# A nanobody against a bacterial DUF2442 protein

A tyrosine sits just after a pair of glycines on a loop of our target, a bacterial DUF2442 domain-containing protein. The site runs from that aromatic ring across a stretch of acidic residues to a hydrophobic patch. What should a nanobody offer such a surface?

The target sequence: MKFHKVKDVSALSNLRLNIQFTNGTTKIYDVAPLMQRFSVFKILGDEALFRDVKVEQGGYGIVWNDDLDLSCDEL

The starting nanobody: EVQLQASGGGLVQAGGSLRLSCAASRSISTMNKVGWYRQAPGKQRELVASIVRSGELYYPDSVKGRFAISRDNAENTVYLQMNSLKPEDTAVYYCNTSVSFQGRFWGQGTQVTVSS

The predicted pose of the binder on its target:
């Protein structure tokens, strides 16, 4: 298994993220399906929380708060 | 949900060593990341070590070379070996895990006190 560290993340419209990886690639990640499948993500319907996404220390994922993240495995 | 139990804290003199343990209620081999954090009074919680599923490790410069994270999948336990301890390492130490599509789970803290 190969994991690419996250270099940068930014929130886009319609519950999407622009994710830049340290290997130079980027990905548009759609969070809406996660909210449909997993209840822990439903709080991201709050736009202020959704837009407050940050790269986790070390670059192994992105984080919204102490309780909610996505790791590189999930991206 | 995942329950985490951090233990192994205590009082130690500067230059000494401690080994912290973080026991998980579920298999750690499926966890995306396990991390150790610390929080000193009046300071923000900071990451001091993490291990991801692939086995890749992360340490901030403040502890690199002195701390070592490891895992024992058979025991569902992640360890933090802390060597060459300094008074500045005094804090409550916490472990956490990121589990696929379930968010993050935190253990209770264990106090580490390093006297000069």
């Amino acid at each position: 298994m190969k994991f690419h560290k996250v270099k940068d993340v930014s929130a886009l419209s319609n519950l999407r993220l622009n994710i830049q990886f340290t290997n130079g690639t980027t990905k548009i990640y759609d969070v809406a399906p996660l909210m449909q499948r997993f209840s822990v993500f439903k709080i991201l319907g709050d736009e202020a929380l959704f837009r407050d996404v940050k790269v986790e220390q070390g670059g192994y994922g992105i984080v919204w708060n102490d309780d909610l993240d996505l790791s590189c495995d999930e991206l | 949900e995942v329950q985490l139990q951090a233990s192994g804290g205590g009082l130690v003199q500067a230059g000494g060593s401690l080994r912290l343990s973080c026991a998980a209620s579920r298999s750690i081999s499926t966890m995306n990341k396990v991390g150790w954090y610390r929080q000193a009074p009046g300071k923000q919680r900071e990451l001091v070590a993490s291990i991801v599923r692939s086995g890749e490790l992360y340490y901030p410069d403040s502890v690199k070379g002195r701390f070592a994270i490891s895992r024992d999948n058979a025991e569902n336990t992640v360890y933090l070996q802390m060597n060459s301890l300094k008074p500045e390492d005094t804090a409550v130490y916490y472990c956490n895990t990121s589990v696929s599509f379930q968010g993050r789970f935190w253990g209770q803290g264990t106090q580490v006190t390093v006297s000069s």

All structures and outcomes here come from computation, and none from experiment. Numbering is sequential along each chain and follows no antibody scheme. Every mutation is in the binder, and each design is built on the running best and compared with it.

## CDR3 along the acidic stretch and hydrophobic patch

In CDR3, binder Arg104 forms salt bridges with target Glu56 and Asp69 and a backbone hydrogen bond with Asp67. True or false: would R104N cost some predicted binding?

Result: True, binding is predicted to fall, and we keep the starting design. The variant has no reliable modelled pose, so we cannot tell whether losing arginine or gaining asparagine is responsible.

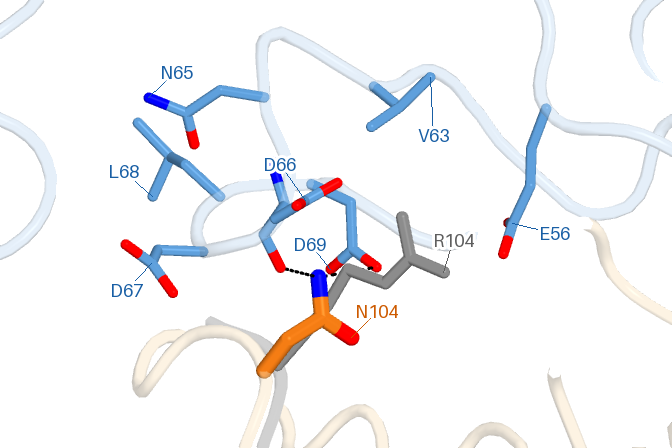
R104N, with the old side chain in gray, the new one in orange, and target residues including Glu56, Asp67 and Asp69 in blue. In every panel, a dashed line is a polar contact in that particular model; a bond that most other predictions lack is treated as absent in the text.

Binder Ser98 hydrogen-bonds to target Asp69, while binder Gly103 only grazes target Asp67 and Asp69. Would you rate S98V+G103S as positive, negative or null for affinity?

Result: Strongly negative, by prediction, so the pair is dropped. No dependable pose emerges. Valine cannot supply serine's hydrogen bond, and replacing glycine restricts the backbone, but we cannot assign the loss to either mutation.

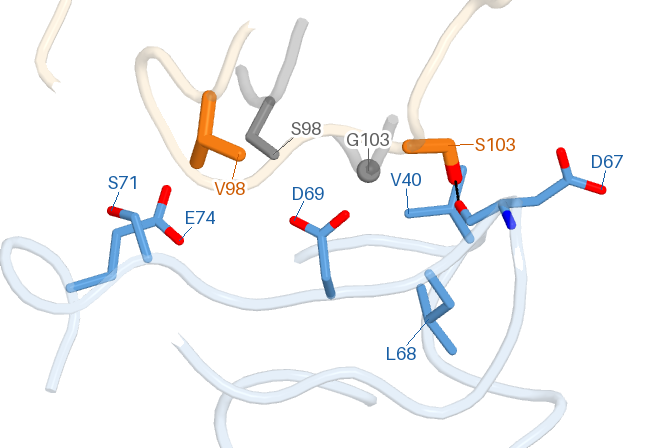
S98V+G103S near target Val40, Asp67, Asp69 and Ser71.

Binder Phe101 nestles against target Leu34, Phe38, Phe41, Leu70 and Glu74, with a backbone hydrogen bond to Glu74. Change it along with the lightly engaged Gly103, and judge F101H+G103N: does binding drop?

Result: No, predicted binding holds steady, and the running best stands. His101 keeps the Phe38 contact and the bond to Glu74, while Asn103 meets target Val40. Histidine may be an adequate substitute ring, or the mutations may offset each other.

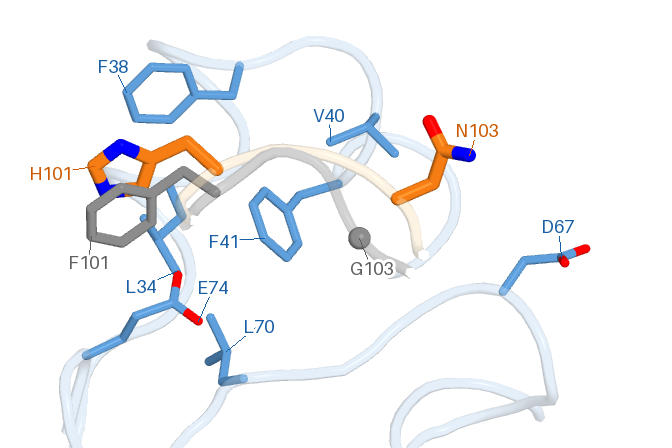
F101H+G103N with target Leu34, Phe38, Val40, Phe41 and Glu74.

Next door, binder Ser100 rests against target Glu74. How would S100R change the interaction?

Result: It likely wouldn't, according to the prediction, and we keep serine. Arg100 also rests on Glu74 but forms no salt bridge. Opposite charges can be neighbours without pairing up.

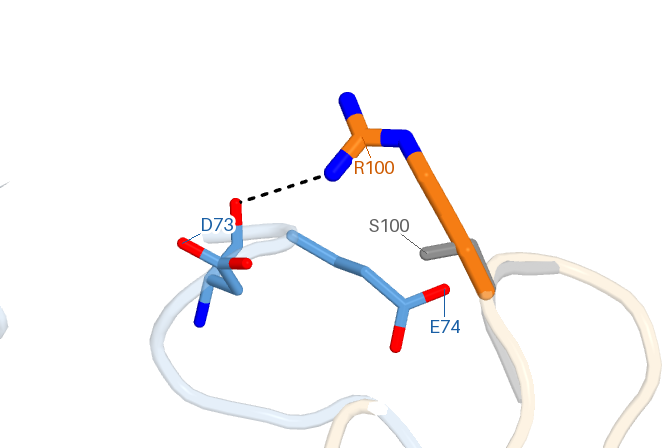
S100R beside target Asp73 and Glu74.

## CDR2 and the target's tyrosine loop

In CDR2, binder Ser54 just brushes target Phe3. What happens to binding if we go with S54M?

Result: Very little; computed binding is roughly unchanged, and the mutation is set aside. Met54 finds no lasting contact, which suggests that this position lies at the fringe of the interface.

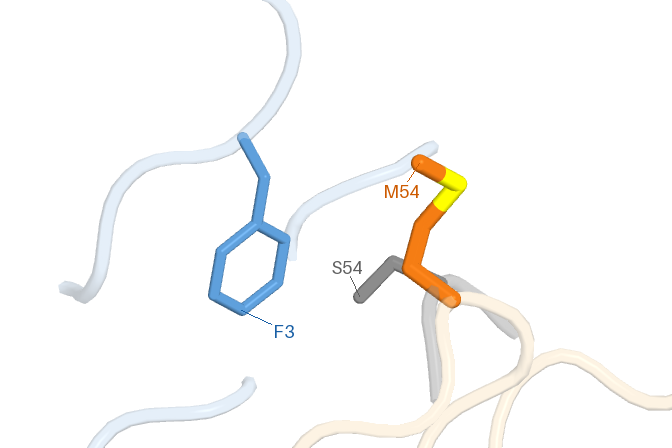
S54M and target Phe3.

Binder Ser50, also in CDR2, has no stable partner on the target. Would you classify S50Y as affinity-enhancing, affinity-reducing or neutral?

Result: Affinity-enhancing, with a large predicted gain, and this becomes the running best. Tyr50 lies against target Gln57 and Tyr60 and hydrogen-bonds to the Gln57 backbone. Elsewhere, binder Arg45 gains a salt bridge with target Asp66. The ring probably fills space that serine cannot reach across, burying surface while still offering a polar group to the loop.

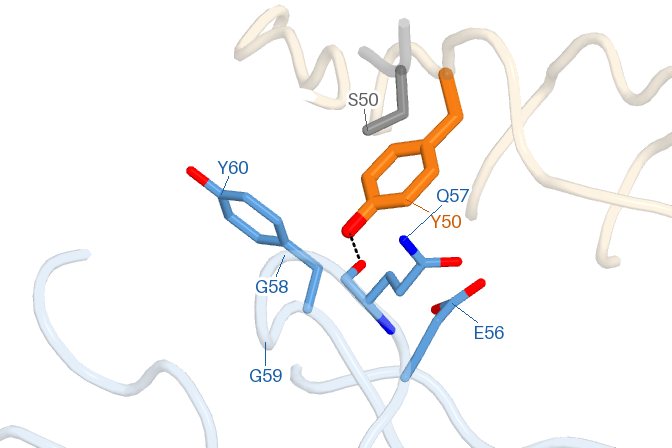
S50Y at the target loop from Glu56 to Tyr60.

## The CDR3 side of the interface

With Tyr50 in place, return to binder Phe101, lodged among target Leu34, Phe38, Phe41 and Leu70. True or false: would F101V give up some binding?

Result: True, predicted binding is lost, so phenylalanine stays. Val101 reaches only Phe38 and Phe41 and lacks the backbone bond to target Glu74. Nearby hydrogen bonds rearrange, and binder Arg104 loses its salt bridge with target Glu56. A short, branched side chain seems to suit this patch less well than a flat ring.

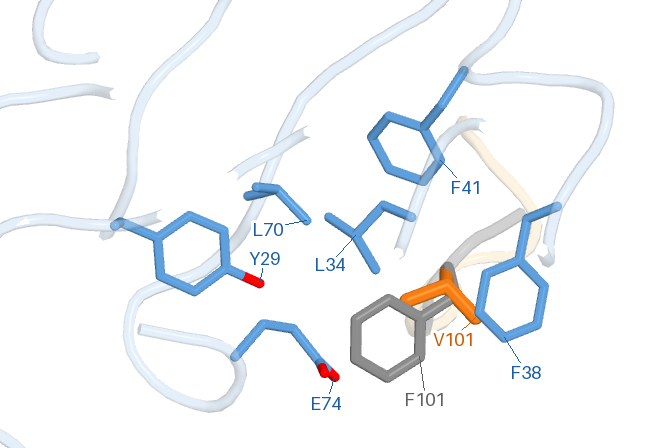
F101V among target Leu34, Phe38, Phe41, Leu70 and Glu74.

In the running best, binder Arg104 still pairs with target Glu56 and Asp69 and bonds to the Asp67 backbone. Is R104V positive, negative or null for affinity?

Result: Positive, the prediction says, and R104V joins S50Y in the running best. Val104 gives up the salt bridges but keeps the backbone bond and the packing against Asp67. Valine favors an extended backbone more than asparagine does, which might explain their different outcomes, although asparagine was tried without Tyr50.

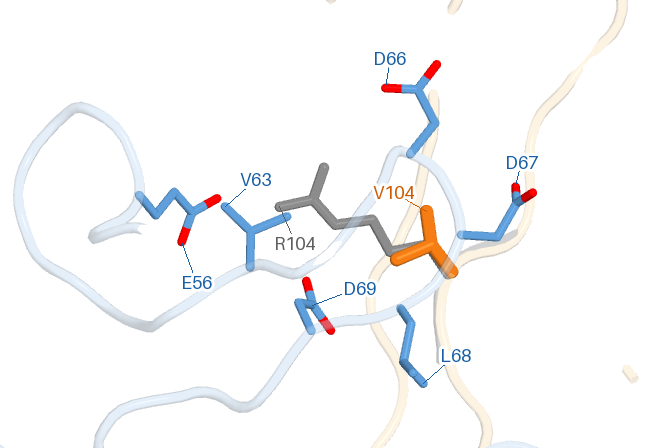
R104V near target Glu56, Asp67 and Asp69.

Binder Ser98 offers its small hydroxyl to target Asp69, amid the acidic stretch. Judge S98R: does binding drop?

Result: Yes, predicted binding drops steeply, and we keep serine. Yet Arg98 forms salt bridges with target Glu56 and Asp69 and a hydrogen bond to Ser71. Binder Lys33, meanwhile, stops packing against target Glu56. The contacts alone do not explain so large a loss; perhaps the bulky cation crowds a spot that Lys33 already serves.

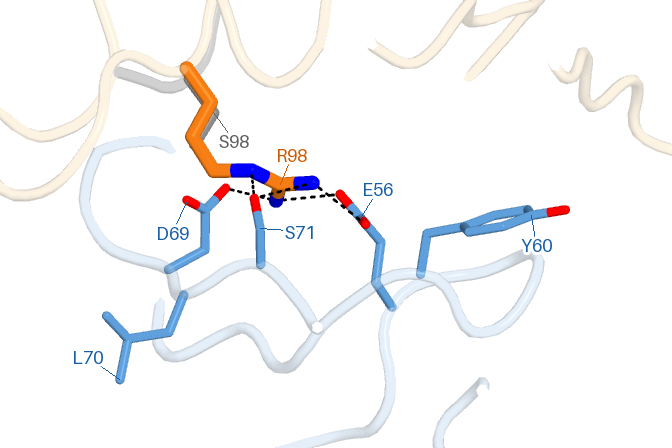
S98R with target Glu56, Asp69 and Ser71.

## Across the CDR2 and CDR3 face

Binder Tyr50 now lies against target Glu56, Gln57 and Tyr60 and bonds to the Gln57 backbone. How would the reversal, Y50S, change the interaction?

Result: It is predicted to weaken it, so tyrosine stays. Ser50 makes no lasting contact, and the binder's own Glu56 loses its hydrogen bond to target Tyr60. Tyr50 may therefore steady its neighbours as well as touch the target.

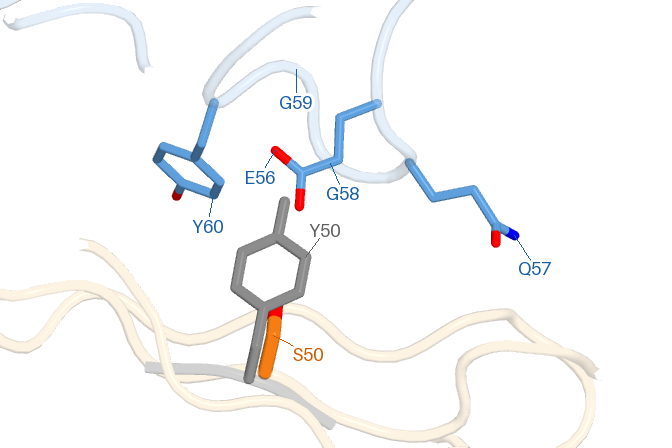
Y50S beside target Glu56, Gln57 and Tyr60.

In CDR2, binder Tyr58 covers target Gln57 and Gly58, while in CDR3, Gly103 skims target Val40 and Asp67. What happens if we go with Y58R+G103V?

Result: Predicted binding gets much weaker, and neither mutation is kept. The complex has no trustworthy pose. Losing a ring against the loop and constraining CDR3 are both plausible causes, which this design cannot separate.

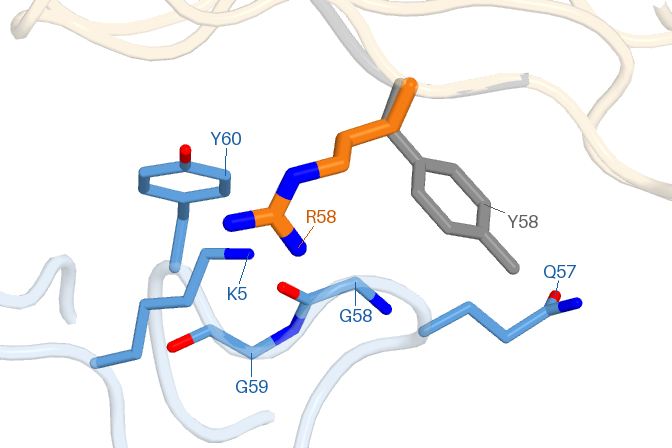
Y58R laid onto the earlier design's pose, near target Gln57, Gly58 and Tyr60.

Take binder Tyr50, against target Glu56, Gln57 and Tyr60, and binder Ser100, now only lightly touching target Glu74. Would you classify Y50H+S100H as affinity-enhancing, affinity-reducing or neutral?

Result: Affinity-reducing, as computed, and the running best is unchanged. His100 packs against Glu74 and hydrogen-bonds to it, but His50 retains only the Tyr60 contact. The lost hold on Gln57 is a likely cause, in keeping with Y50S, though neither histidine is tested alone.

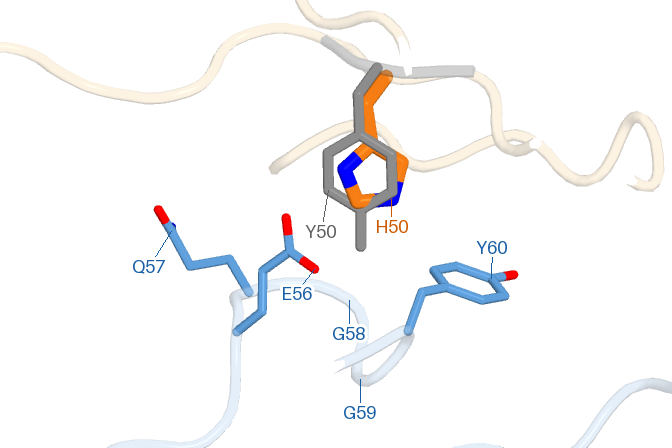
Y50H with target Glu56, Gln57 and Tyr60.

Binder Gly103 has no side chain and scarcely meets target Val40 and Asp67. True or false: would G103I cost binding?

Result: True, and the predicted loss is large, so glycine stays. There is no reliable pose to inspect. Since asparagine is tolerated here alongside F101H, the difficulty may be isoleucine's branched, nonpolar bulk close to the backbone.

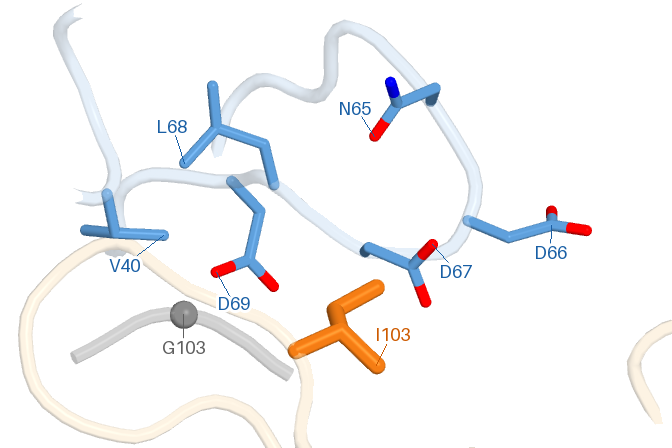
G103I laid onto the earlier design's pose, near target Val40, Asp67 and Asp69.

Now change only binder Tyr58, whose ring lies over target Gln57 and Gly58. Would you rate Y58D as positive, negative or null for affinity?

Result: Negative, by a wide predicted margin, and we keep tyrosine. No convincing pose is found. Aspartate presumably cannot cover the exposed backbone at a glycine as a ring can, and it brings negative charge toward an already acidic site.

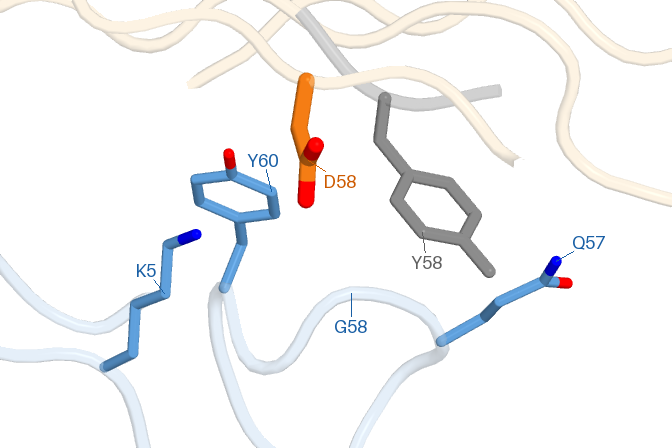
Y58D near target Lys5, Gln57, Gly58 and Tyr60.

The binder's Glu56, in CDR2, touches and hydrogen-bonds to target Tyr60, while its Phe101 occupies the hydrophobic patch and bonds through the backbone to target Glu74. Judge E56D+F101H: does binding drop?

Result: No, predicted binding climbs, and both mutations enter the running best. Asp56 holds Tyr60 as glutamate did, while His101 keeps only the contact with target Phe38. These contacts do not explain the gain. The shorter acid may lose less freedom on binding, but neither mutation can be credited alone.

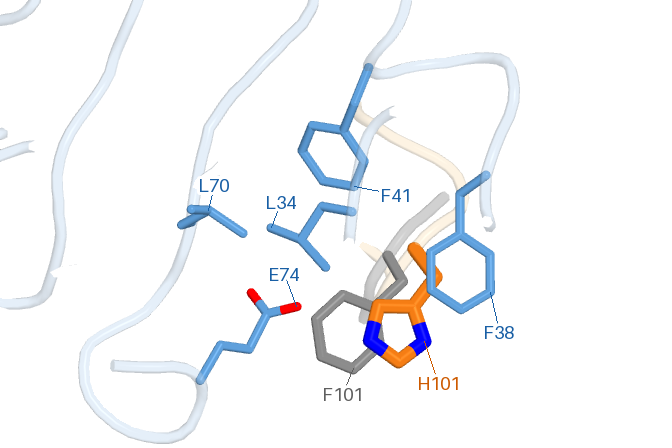
F101H among target Leu34, Phe38, Phe41, Leu70 and Glu74.

Binder Tyr50 still spans target Glu56, Gln57 and Tyr60, with its hydrogen bond to the Gln57 backbone. How would Y50T change the interaction?

Result: The modelled interaction weakens, so tyrosine remains. Thr50 hardly reaches Tyr60. Binder Asp56 loses its hydrogen bond to that residue and binder Trp106 its packing against target Asp66, although binder Tyr58 and Val104 pick up contacts. Like serine, threonine appears too short to stand in for the ring.

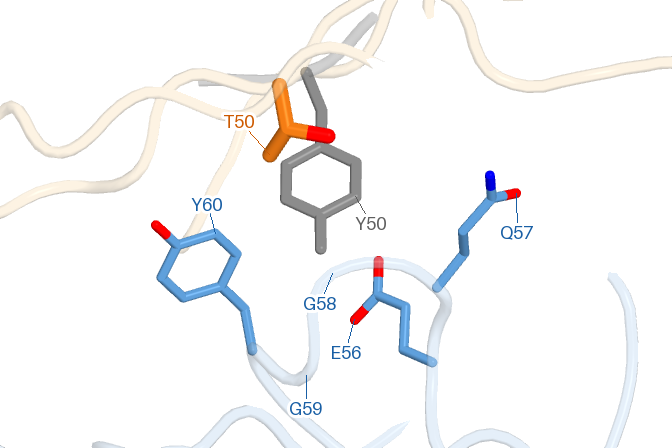
Y50T at the target loop from Glu56 to Tyr60.

## The whole interface

The best design overall carries S50Y+E56D+F101H+R104V. It is predicted to bind far better than the starting nanobody, and its interface is modelled with confidence.

Its sequence: EVQLQASGGGLVQAGGSLRLSCAASRSISTMNKVGWYRQAPGKQRELVAYIVRSGDLYYPDSVKGRFAISRDNAENTVYLQMNSLKPEDTAVYYCNTSVSHQGVFWGQGTQVTVSS

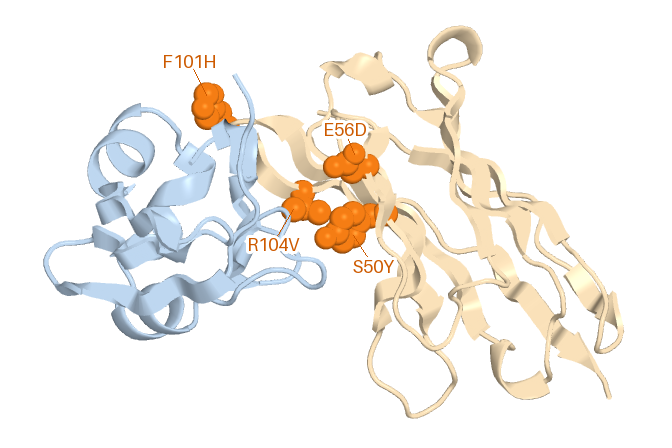
The final complex, with the target in pale blue, the binder in pale orange, and side chains that differ from the start as orange spheres.

So what does this target want? At its tyrosine loop, the predictions favor aromatic cover. Binder Tyr50 reaches target Gln57 and Tyr60 and outperforms serine and threonine, while binder Tyr58 lies over target Gln57 and Gly58. Binder Val52 and an acid at position 56 complete the hold on target Tyr60.

Along the acidic stretch, they favor fit over added positive charge. Binder Lys33 supplies salt bridges to target Glu56 and Asp69, the small Ser98 bonds to target Asp69, and Val104 pairs its backbone with target Asp67, with binder Trp106 alongside on target Asp66 and Asp67. At the hydrophobic patch, they favor a ring at binder position 101 against target Phe38, either phenylalanine or, in combination with E56D, histidine.

In the binder, the predictions argue against small side chains at 50, aspartate at 58, arginine at 98, valine at 101, asparagine at 104, and branched hydrophobic bulk at 103, where glycine remains the safest choice.